The target is an HTH iclR-type domain-containing protein.

Target sequence, possibly a single domain: MNWLDRLSVRELRALRFLREKPQGASLKEISDSLGIPPSSAHGLMQKLLALNLVDKNGQGKYYLTKAGEQVLEKIGAIITG

Starting antibody Fv, numbered sequentially along its heavy (H:) and light (L:) chains: VH: EVQLLESGGGLVQPGGSLRLSCAASGFTVSSNGVAWVRQAPGKGLEWVSRINGGSGNTHYADSVKGRFTISRDNSKNTLYLQMNSLRAEDTAVYYCAGERQVYDPRYGRYDPQPLEHWGQGTLVTVSS VL: DIQMTQSPSSLSASVGDRVTITCRASQSISDDLAWYQQKPGKAPKLLIYKASTLQTGVPSRFSGSGSGTEFSLTISGLQPDDFATYYCQQYLIAFLTFGQGTKVEIK

Predicted complex (target, then binder):
Amino acid sequence: MNWLDRLSVRELRALRFLREKPQGASLKEISDSLGIPPSSAHGLMQKLLALNLVDKNGQGKYYLTKAGEQVLEKIGAIITG
Amino acid sequence: EVQLLESGGGLVQPGGSLRLSCAASGFTVSSNGVAWVRQAPGKGLEWVSRINGGSGNTHYADSVKGRFTISRDNSKNTLYLQMNSLRAEDTAVYYCAGERQVYDPRYGRYDPQPLEHWGQGTLVTVSS
Amino acid sequence: DIQMTQSPSSLSASVGDRVTITCRASQSISDDLAWYQQKPGKAPKLLIYKASTLQTGVPSRFSGSGSGTEFSLTISGLQPDDFATYYCQQYLIAFLTFGQGTKVEIK
Repeated sequence: MNWLDRLSVRELRALRFLREKPQGASLKEISDSLGIPPSSAHGLMQKLLALNLVDKNGQGKYYLTKAGEQVLEKIGAIITG
Repeated sequence: EVQLLESGGGLVQPGGSLRLSCAASGFTVSSNGVAWVRQAPGKGLEWVSRINGGSGNTHYADSVKGRFTISRDNSKNTLYLQMNSLRAEDTAVYYCAGERQVYDPRYGRYDPQPLEHWGQGTLVTVSS
Repeated sequence: DIQMTQSPSSLSASVGDRVTITCRASQSISDDLAWYQQKPGKAPKLLIYKASTLQTGVPSRFSGSGSGTEFSLTISGLQPDDFATYYCQQYLIAFLTFGQGTKVEIK
């Protein structure tokens, strides 16, 4: 599957941000990190949830799934290799 | 001892609806991933849907997306599959399956797990 | 979706034989691969998870190997109880796709 064709720059930035947040991040933290409105961050997270690249933990915070980690790893290898 | 018991299967006409239930004991549907897996007569296993523990985030196979809805009732410890717009190709034994229990306190994560617990299945036949 | 392809689709073997079934993923799934055994009229049974870890109660004649895209299940010293259909399944991503199955039959 070609993730560069399926994910926007904002979505990739969100995944990279979540990789640095092993305890998860709130919607506000994501909104603030990306410099976008909360409504835009919500829509972005809904797409990533549907793709199973992120999920919510028991505290309602967003975290990067194993699949999301693999996508970032694969994209990093493409860029460097 | 984990037990999963499916019910609600039967004969239905194309275009009809059925609701399958899976009553769980010794296994908590609100805190663990659960799935529906089906098997058409003489065919292999086909994953249908999954609901994760905790958040209740859901995913569906393309073949059923828009027609089937997975849900749970945590107070009854019961998983459901609402099947609408049924087709002949939906004819199968439907299994309820529970994921292996894993805990990771650092992340509170609900990543998919292998299907450790299985019910006996319930037969759905979609025929004129 | 991640496609899972098993080989062979069926095989015939005798008690005591060593048999190997392979499973290929359409993209890397690391070691998030499970193997199931299913006998006619019964629900599947988990045999192996994380590519190589035996589920509790599974005989040691079953073994799994592989990572990334290529995996195998080996039965060393086939027993009468092992004649069944075997399925691989990825669980890296929540679209929990199965292989098409491999039927192991008595020769």

All structures and binding changes here are computer predictions, not measurements.

## Position L:92

What does aspartate in place of L:Leu92 do? In the starting design, our first reference, this leucine packs against the target's Lys66 and Ala67 (residues without a prefix are the target's). The candidate is expected to be a much weaker binder. It has no reliable docking, perhaps because a short, charged side chain cannot replace nonpolar packing.

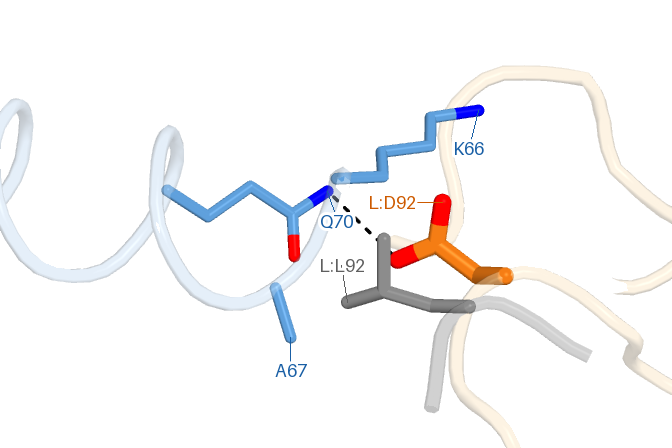
Aspartate in place of L:Leu92 near Lys66, Ala67 and Gln70, with the old side chain gray, the new one orange and target residues blue. Each close-up shows one of several predicted models, with close polar atoms joined by dashes; only those that persist from model to model count as bonds in the text.

## Position H:108

How does serine fare in place of H:Gly108, which grazes Asn57, Gly58 and Tyr63? Predicted binding is about the same, so the reference stays. Serine finds no lasting contact, and the antibody shifts, trading hydrogen bonds elsewhere.

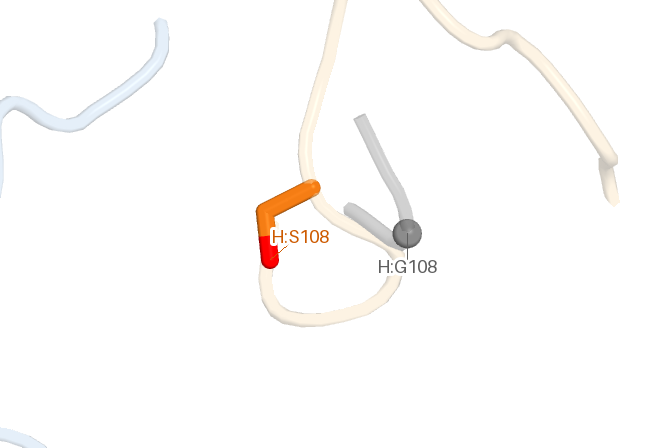
Serine in place of H:Gly108, with the old binder laid onto the new pose.

## Position L:30

What about threonine in place of L:Ser30, which only brushes Gln70? This candidate is expected to be a stronger binder and becomes the reference. Threonine also just brushes Gln70. Elsewhere, H:Gly108 gains a backbone hydrogen bond with Gly58, while H:Arg109 loses its salt bridge to Glu69 and L:Leu92 leaves Ala67. The benefit may be indirect.

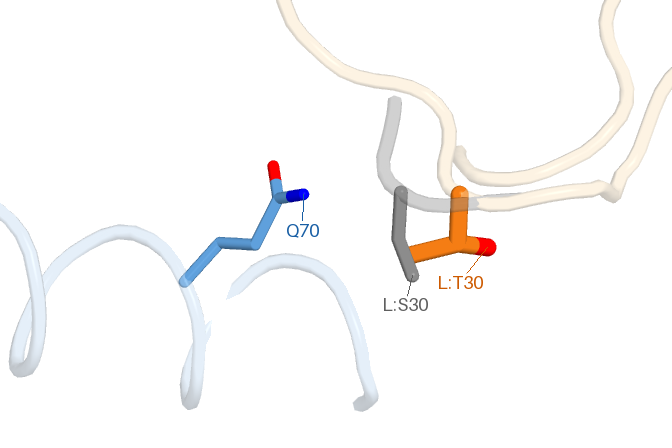
Threonine in place of L:Ser30, beside Gln70.

## Position L:93

Does leucine in place of L:Ile93, which rests on Asn52 and Ala67, matter? The expected result is a weaker binder. Leucine keeps only Ala67, and the H:Gly108 hydrogen bond disappears. Its different branching may fit this spot less well.

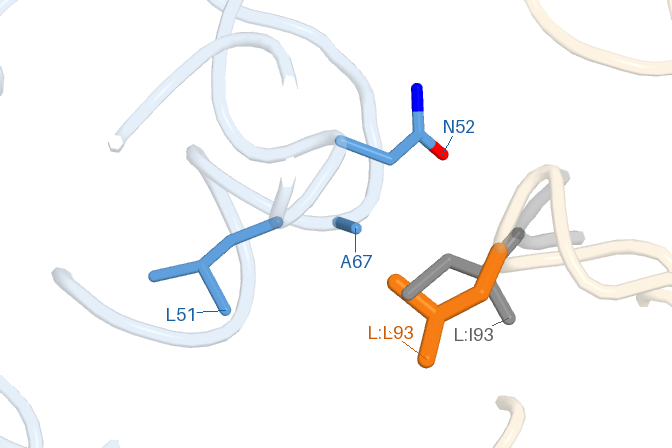
Leucine in place of L:Ile93, near Leu51, Asn52 and Ala67.

## Position H:54

What happens with aspartate in place of H:Gly54, which has no consistent target contact? The candidate is expected to be a weaker binder. Aspartate packs against Asn57 and hydrogen-bonds to the Gly58 backbone, but H:Gly108 loses its own bond there and L:Ile93 leaves Asn52. The new contacts may displace better ones.

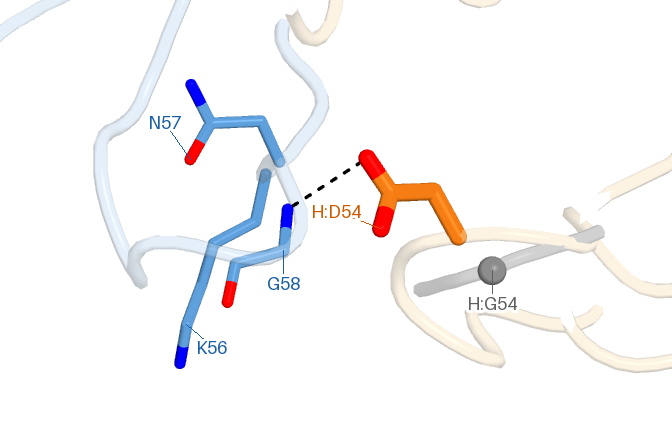
Aspartate in place of H:Gly54, near Lys56, Asn57 and Gly58.

## Positions H:55, H:108 and H:111

What comes of combining aspartate in place of H:Ser55, asparagine in place of H:Gly108 and serine in place of H:Asp111? The old residues respectively hydrogen-bond to Asp55, bond to the Gly58 backbone, and graze Tyr63 and Lys66. A much weaker binder is expected, with no dependable pose. Repulsion from the target's Asp55 is plausible, though no edit can be singled out.

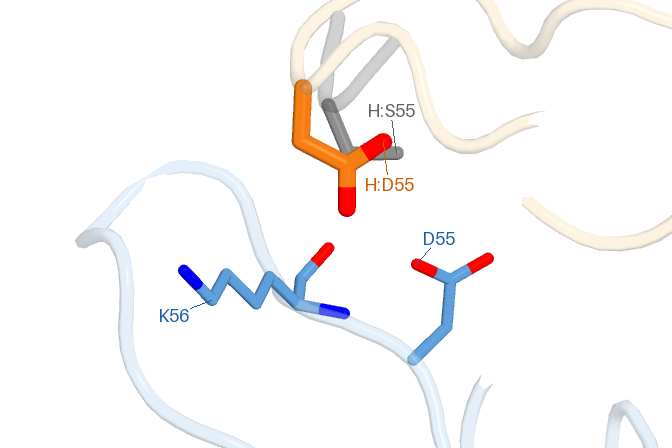
Aspartate in place of H:Ser55 near Asp55 and Lys56, laid onto the earlier design's pose.

## Positions H:54, H:101 and L:30

How does aspartate in place of H:Gly54 fare alongside lysine in place of H:Gln101 and arginine in place of L:Thr30? Only the threonine touches the target, lightly, at Gln70. This candidate is expected to be a weaker binder. Arginine forms salt bridges with Glu69 and Glu73, lysine makes no lasting contact, and aspartate again bonds to Gly58. The losses seen with that aspartate alone recur, suggesting it contributes to the decline.

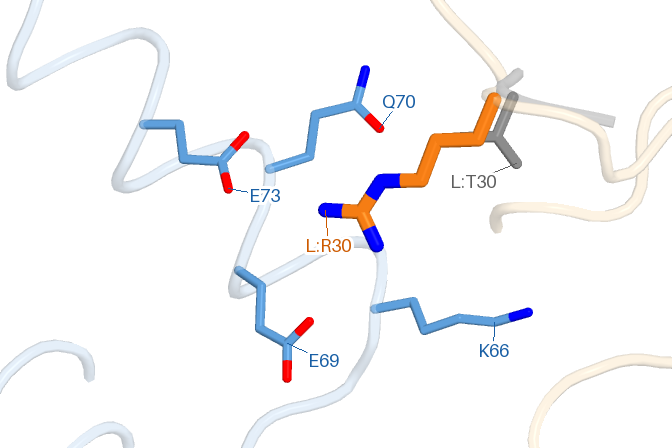
Arginine in place of L:Thr30, near Lys66, Glu69, Gln70 and Glu73.

## Positions H:107, L:28 and L:92

What about phenylalanine in place of H:Tyr107, histidine in place of L:Ser28 and tyrosine in place of L:Leu92? H:Tyr107 lies against Pro22 and Gln23, the L:Ser28 backbone bonds to Gln70, and L:Leu92 packs on Lys66 and Gln70. The three are expected to give a much weaker binder. No convincing pose emerges; crowding at L:92 is one possible cause.

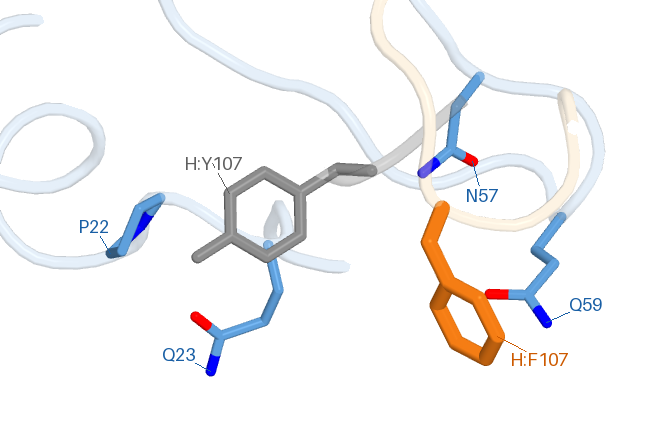
Phenylalanine in place of H:Tyr107, near Pro22, Gln23, Asn57 and Gln59.

## Position L:95

What does tryptophan do in place of L:Phe95, which sits against Leu51? The candidate is expected to be a weaker binder. Tryptophan keeps Leu51 and reaches Asn52, which L:Ile93 loses, so the larger ring may crowd its neighbor.

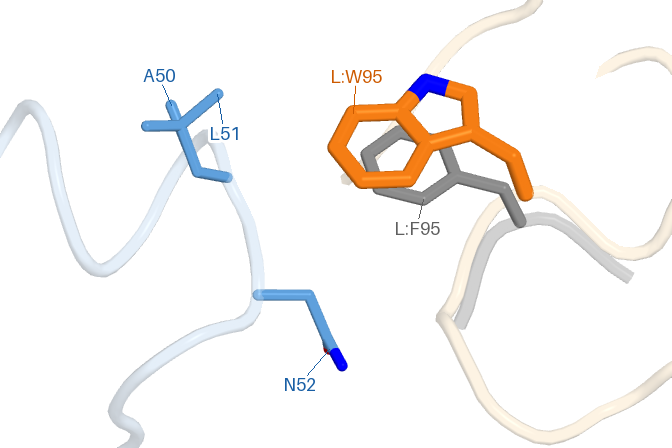
Tryptophan in place of L:Phe95, near Ala50, Leu51 and Asn52.

## Position H:59

Does glutamine in place of H:His59 make a difference? The histidine hydrogen-bonds to the Leu49 backbone and touches Ala50 and Asn52. Expected binding is essentially unchanged, and the reference stands. Glutamine keeps only Asn52, but new bonds to Lys66 from H:Asp111 and L:Thr30 may offset losses here and elsewhere.

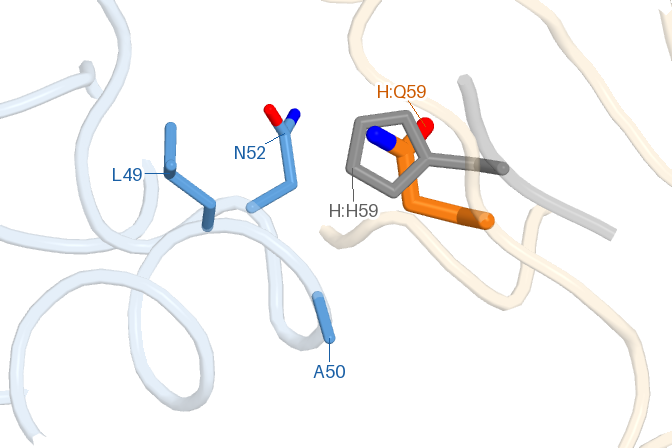
Glutamine in place of H:His59, near Leu49, Ala50 and Asn52.

## Positions H:52, H:107 and L:95

What follows from alanine in place of H:Asn52, serine in place of H:Tyr107 and tyrosine in place of L:Phe95? The asparagine bonds to Asp55, H:Tyr107 meets Pro22 and Gln23, and L:Phe95 meets Leu51. This candidate is expected to be a far weaker binder, and its docking is uncertain. Losing a hydrogen bond and an aromatic contact together may be too costly.

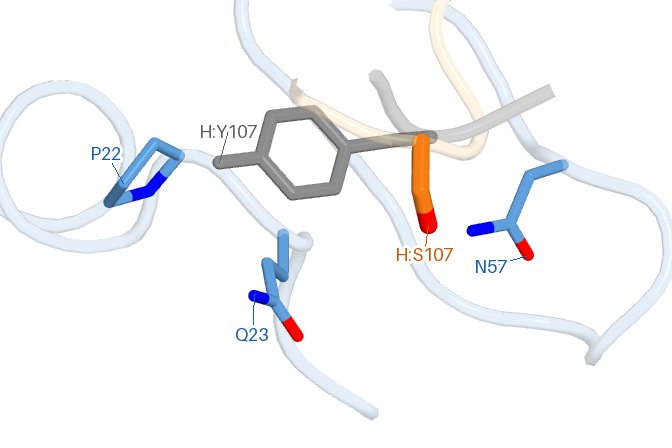
Serine in place of H:Tyr107, near Pro22, Gln23 and Asn57.

## Position L:92

How about threonine in place of L:Leu92, which packs against Lys66 and Gln70? A weaker binder is expected, without a trustworthy pose. Taken with the aspartate result, this suggests the site prefers leucine's nonpolar reach.

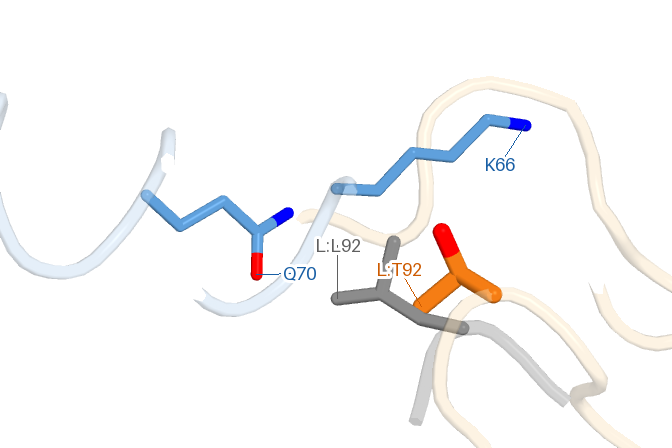
Threonine in place of L:Leu92, near Lys66 and Gln70.

## Positions H:55, H:107 and H:109

What about alanine in place of H:Ser55, phenylalanine in place of H:Tyr107 and glutamate in place of H:Arg109? Serine bonds to Asp55, tyrosine touches Pro22 and Gln23, and arginine packs on Tyr63 and bonds to the Leu64 backbone. The candidate is expected to be a much weaker binder, with no reliable pose. Reversing the charge near Glu69 could hurt, but the edits' effects cannot be separated.

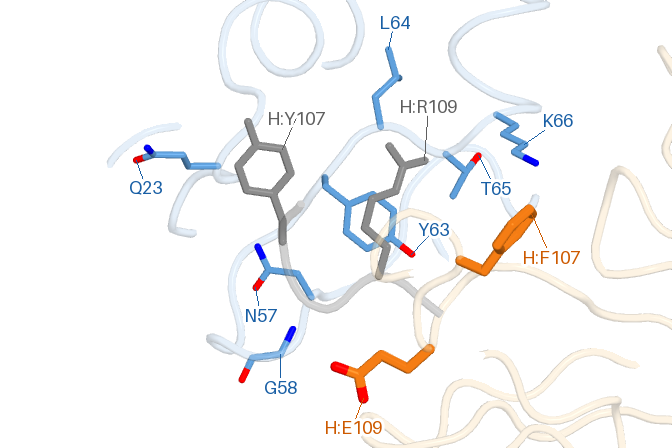
Phenylalanine in place of H:Tyr107 and glutamate in place of H:Arg109 near Gln23, Tyr63, Leu64 and Lys66, laid onto the earlier design's pose.

## Position H:57

What does isoleucine do in place of H:Asn57, which touches Leu49 and hydrogen-bonds to its backbone? This candidate is expected to be a stronger binder and becomes the reference. Isoleucine gives up the bond but keeps the packing, probably a better match for nonpolar Leu49. Elsewhere, H:Tyr110 gains contact with Asn57, L:Phe95 takes over Asn52 from L:Ile93, and H:Ser55 loses its bond to Asp55.

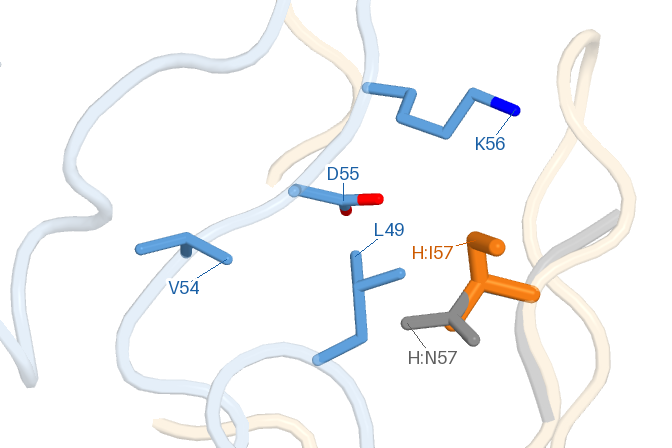
Isoleucine in place of H:Asn57, near Leu49, Val54, Asp55 and Lys56.

## Position L:93

How does leucine in place of L:Ile93 fare now that the isoleucine packs only against Ala67? Once more, a weaker binder is expected. Leucine also packs against Ala67, so the contacts do not explain the drop.

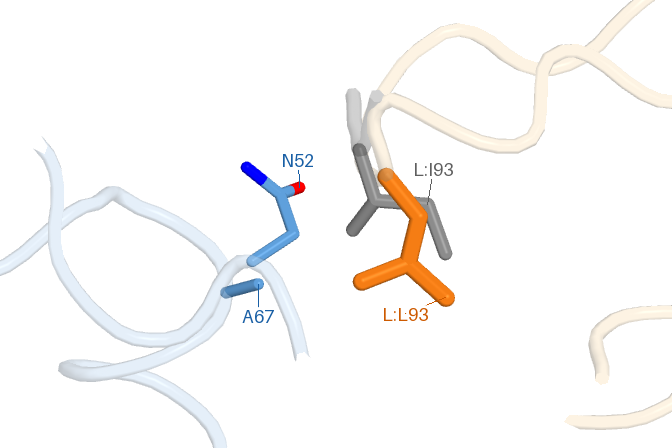
Leucine in place of L:Ile93, near Asn52 and Ala67.

## Positions H:33, H:108 and L:93

What comes of tyrosine in place of H:Gly33, leucine in place of H:Gly108 and phenylalanine in place of L:Ile93? H:Gly33 has no lasting contact, H:Gly108 grazes Asn57 and Gly58, and L:Ile93 rests on Ala67. The candidate is expected to be a stronger binder and becomes the reference.

The antibody shifts: tyrosine brushes Asn52 and Asp55, leucine meets Pro22, and phenylalanine spans Trp3 and Ala67. H:Arg109 and H:Pro112 gain packing on Lys66, while H:Asn52 and H:Tyr110 lose hydrogen bonds. Broader nonpolar contact may explain the gain, though no single edit can be credited.

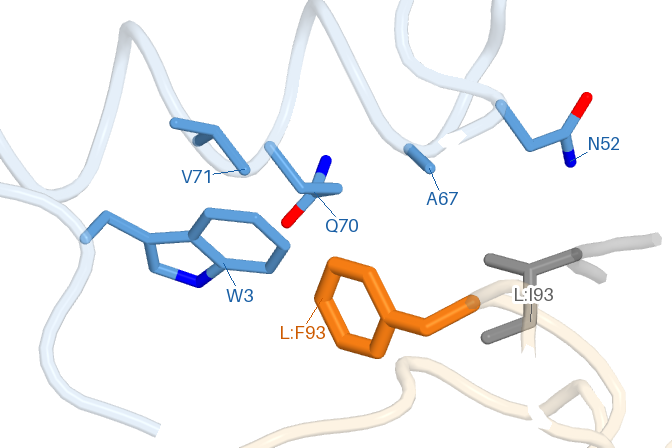
Phenylalanine in place of L:Ile93, near Trp3, Asn52, Ala67, Gln70 and Val71.

## What does this target want?

The best design carries L:Thr30, H:Ile57, H:Tyr33, H:Leu108 and L:Phe93, and is expected to be a much stronger binder than the start.

Its sequence: VH: EVQLLESGGGLVQPGGSLRLSCAASGFTVSSNYVAWVRQAPGKGLEWVSRINGGSGITHYADSVKGRFTISRDNSKNTLYLQMNSLRAEDTAVYYCAGERQVYDPRYLRYDPQPLEHWGQGTLVTVSS VL: DIQMTQSPSSLSASVGDRVTITCRASQSITDDLAWYQQKPGKAPKLLIYKASTLQTGVPSRFSGSGSGTEFSLTISGLQPDDFATYYCQQYLFAFLTFGQGTKVEIK

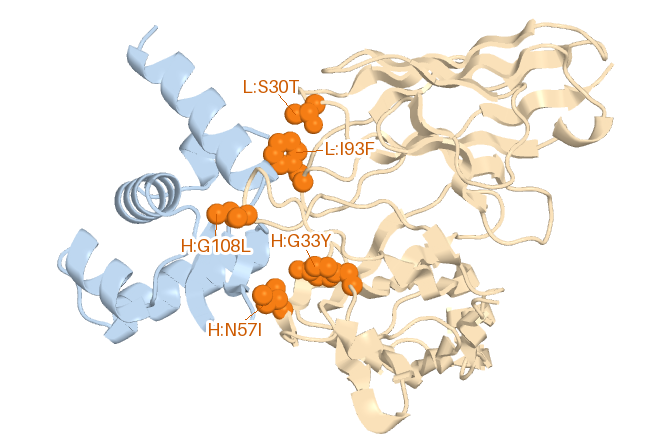
The whole final complex, with the target pale blue, the binder pale orange and side chains that differ from the start as orange spheres.

The predictions favor an interface centered on Lys66, Ala67 and Gln70. L:Leu92 packs against all three, while Lys66 forms salt bridges with L:Asp31 and L:Asp32, hydrogen-bonds to L:Thr30, and packs against H:Arg109 and H:Pro112.

Around this center they favor nonpolar side chains: isoleucine at H:57 against Leu49 and, supported only as a set with H:Tyr33, leucine at H:108 against Pro22 and phenylalanine at L:93 against Trp3. H:59 accepts histidine or glutamine.

They disfavor short polar residues at L:92, leucine at L:93, tryptophan at L:95 and aspartate at H:54. Added hydrogen bonds or salt bridges do not guarantee better predicted binding, especially when existing packing is lost.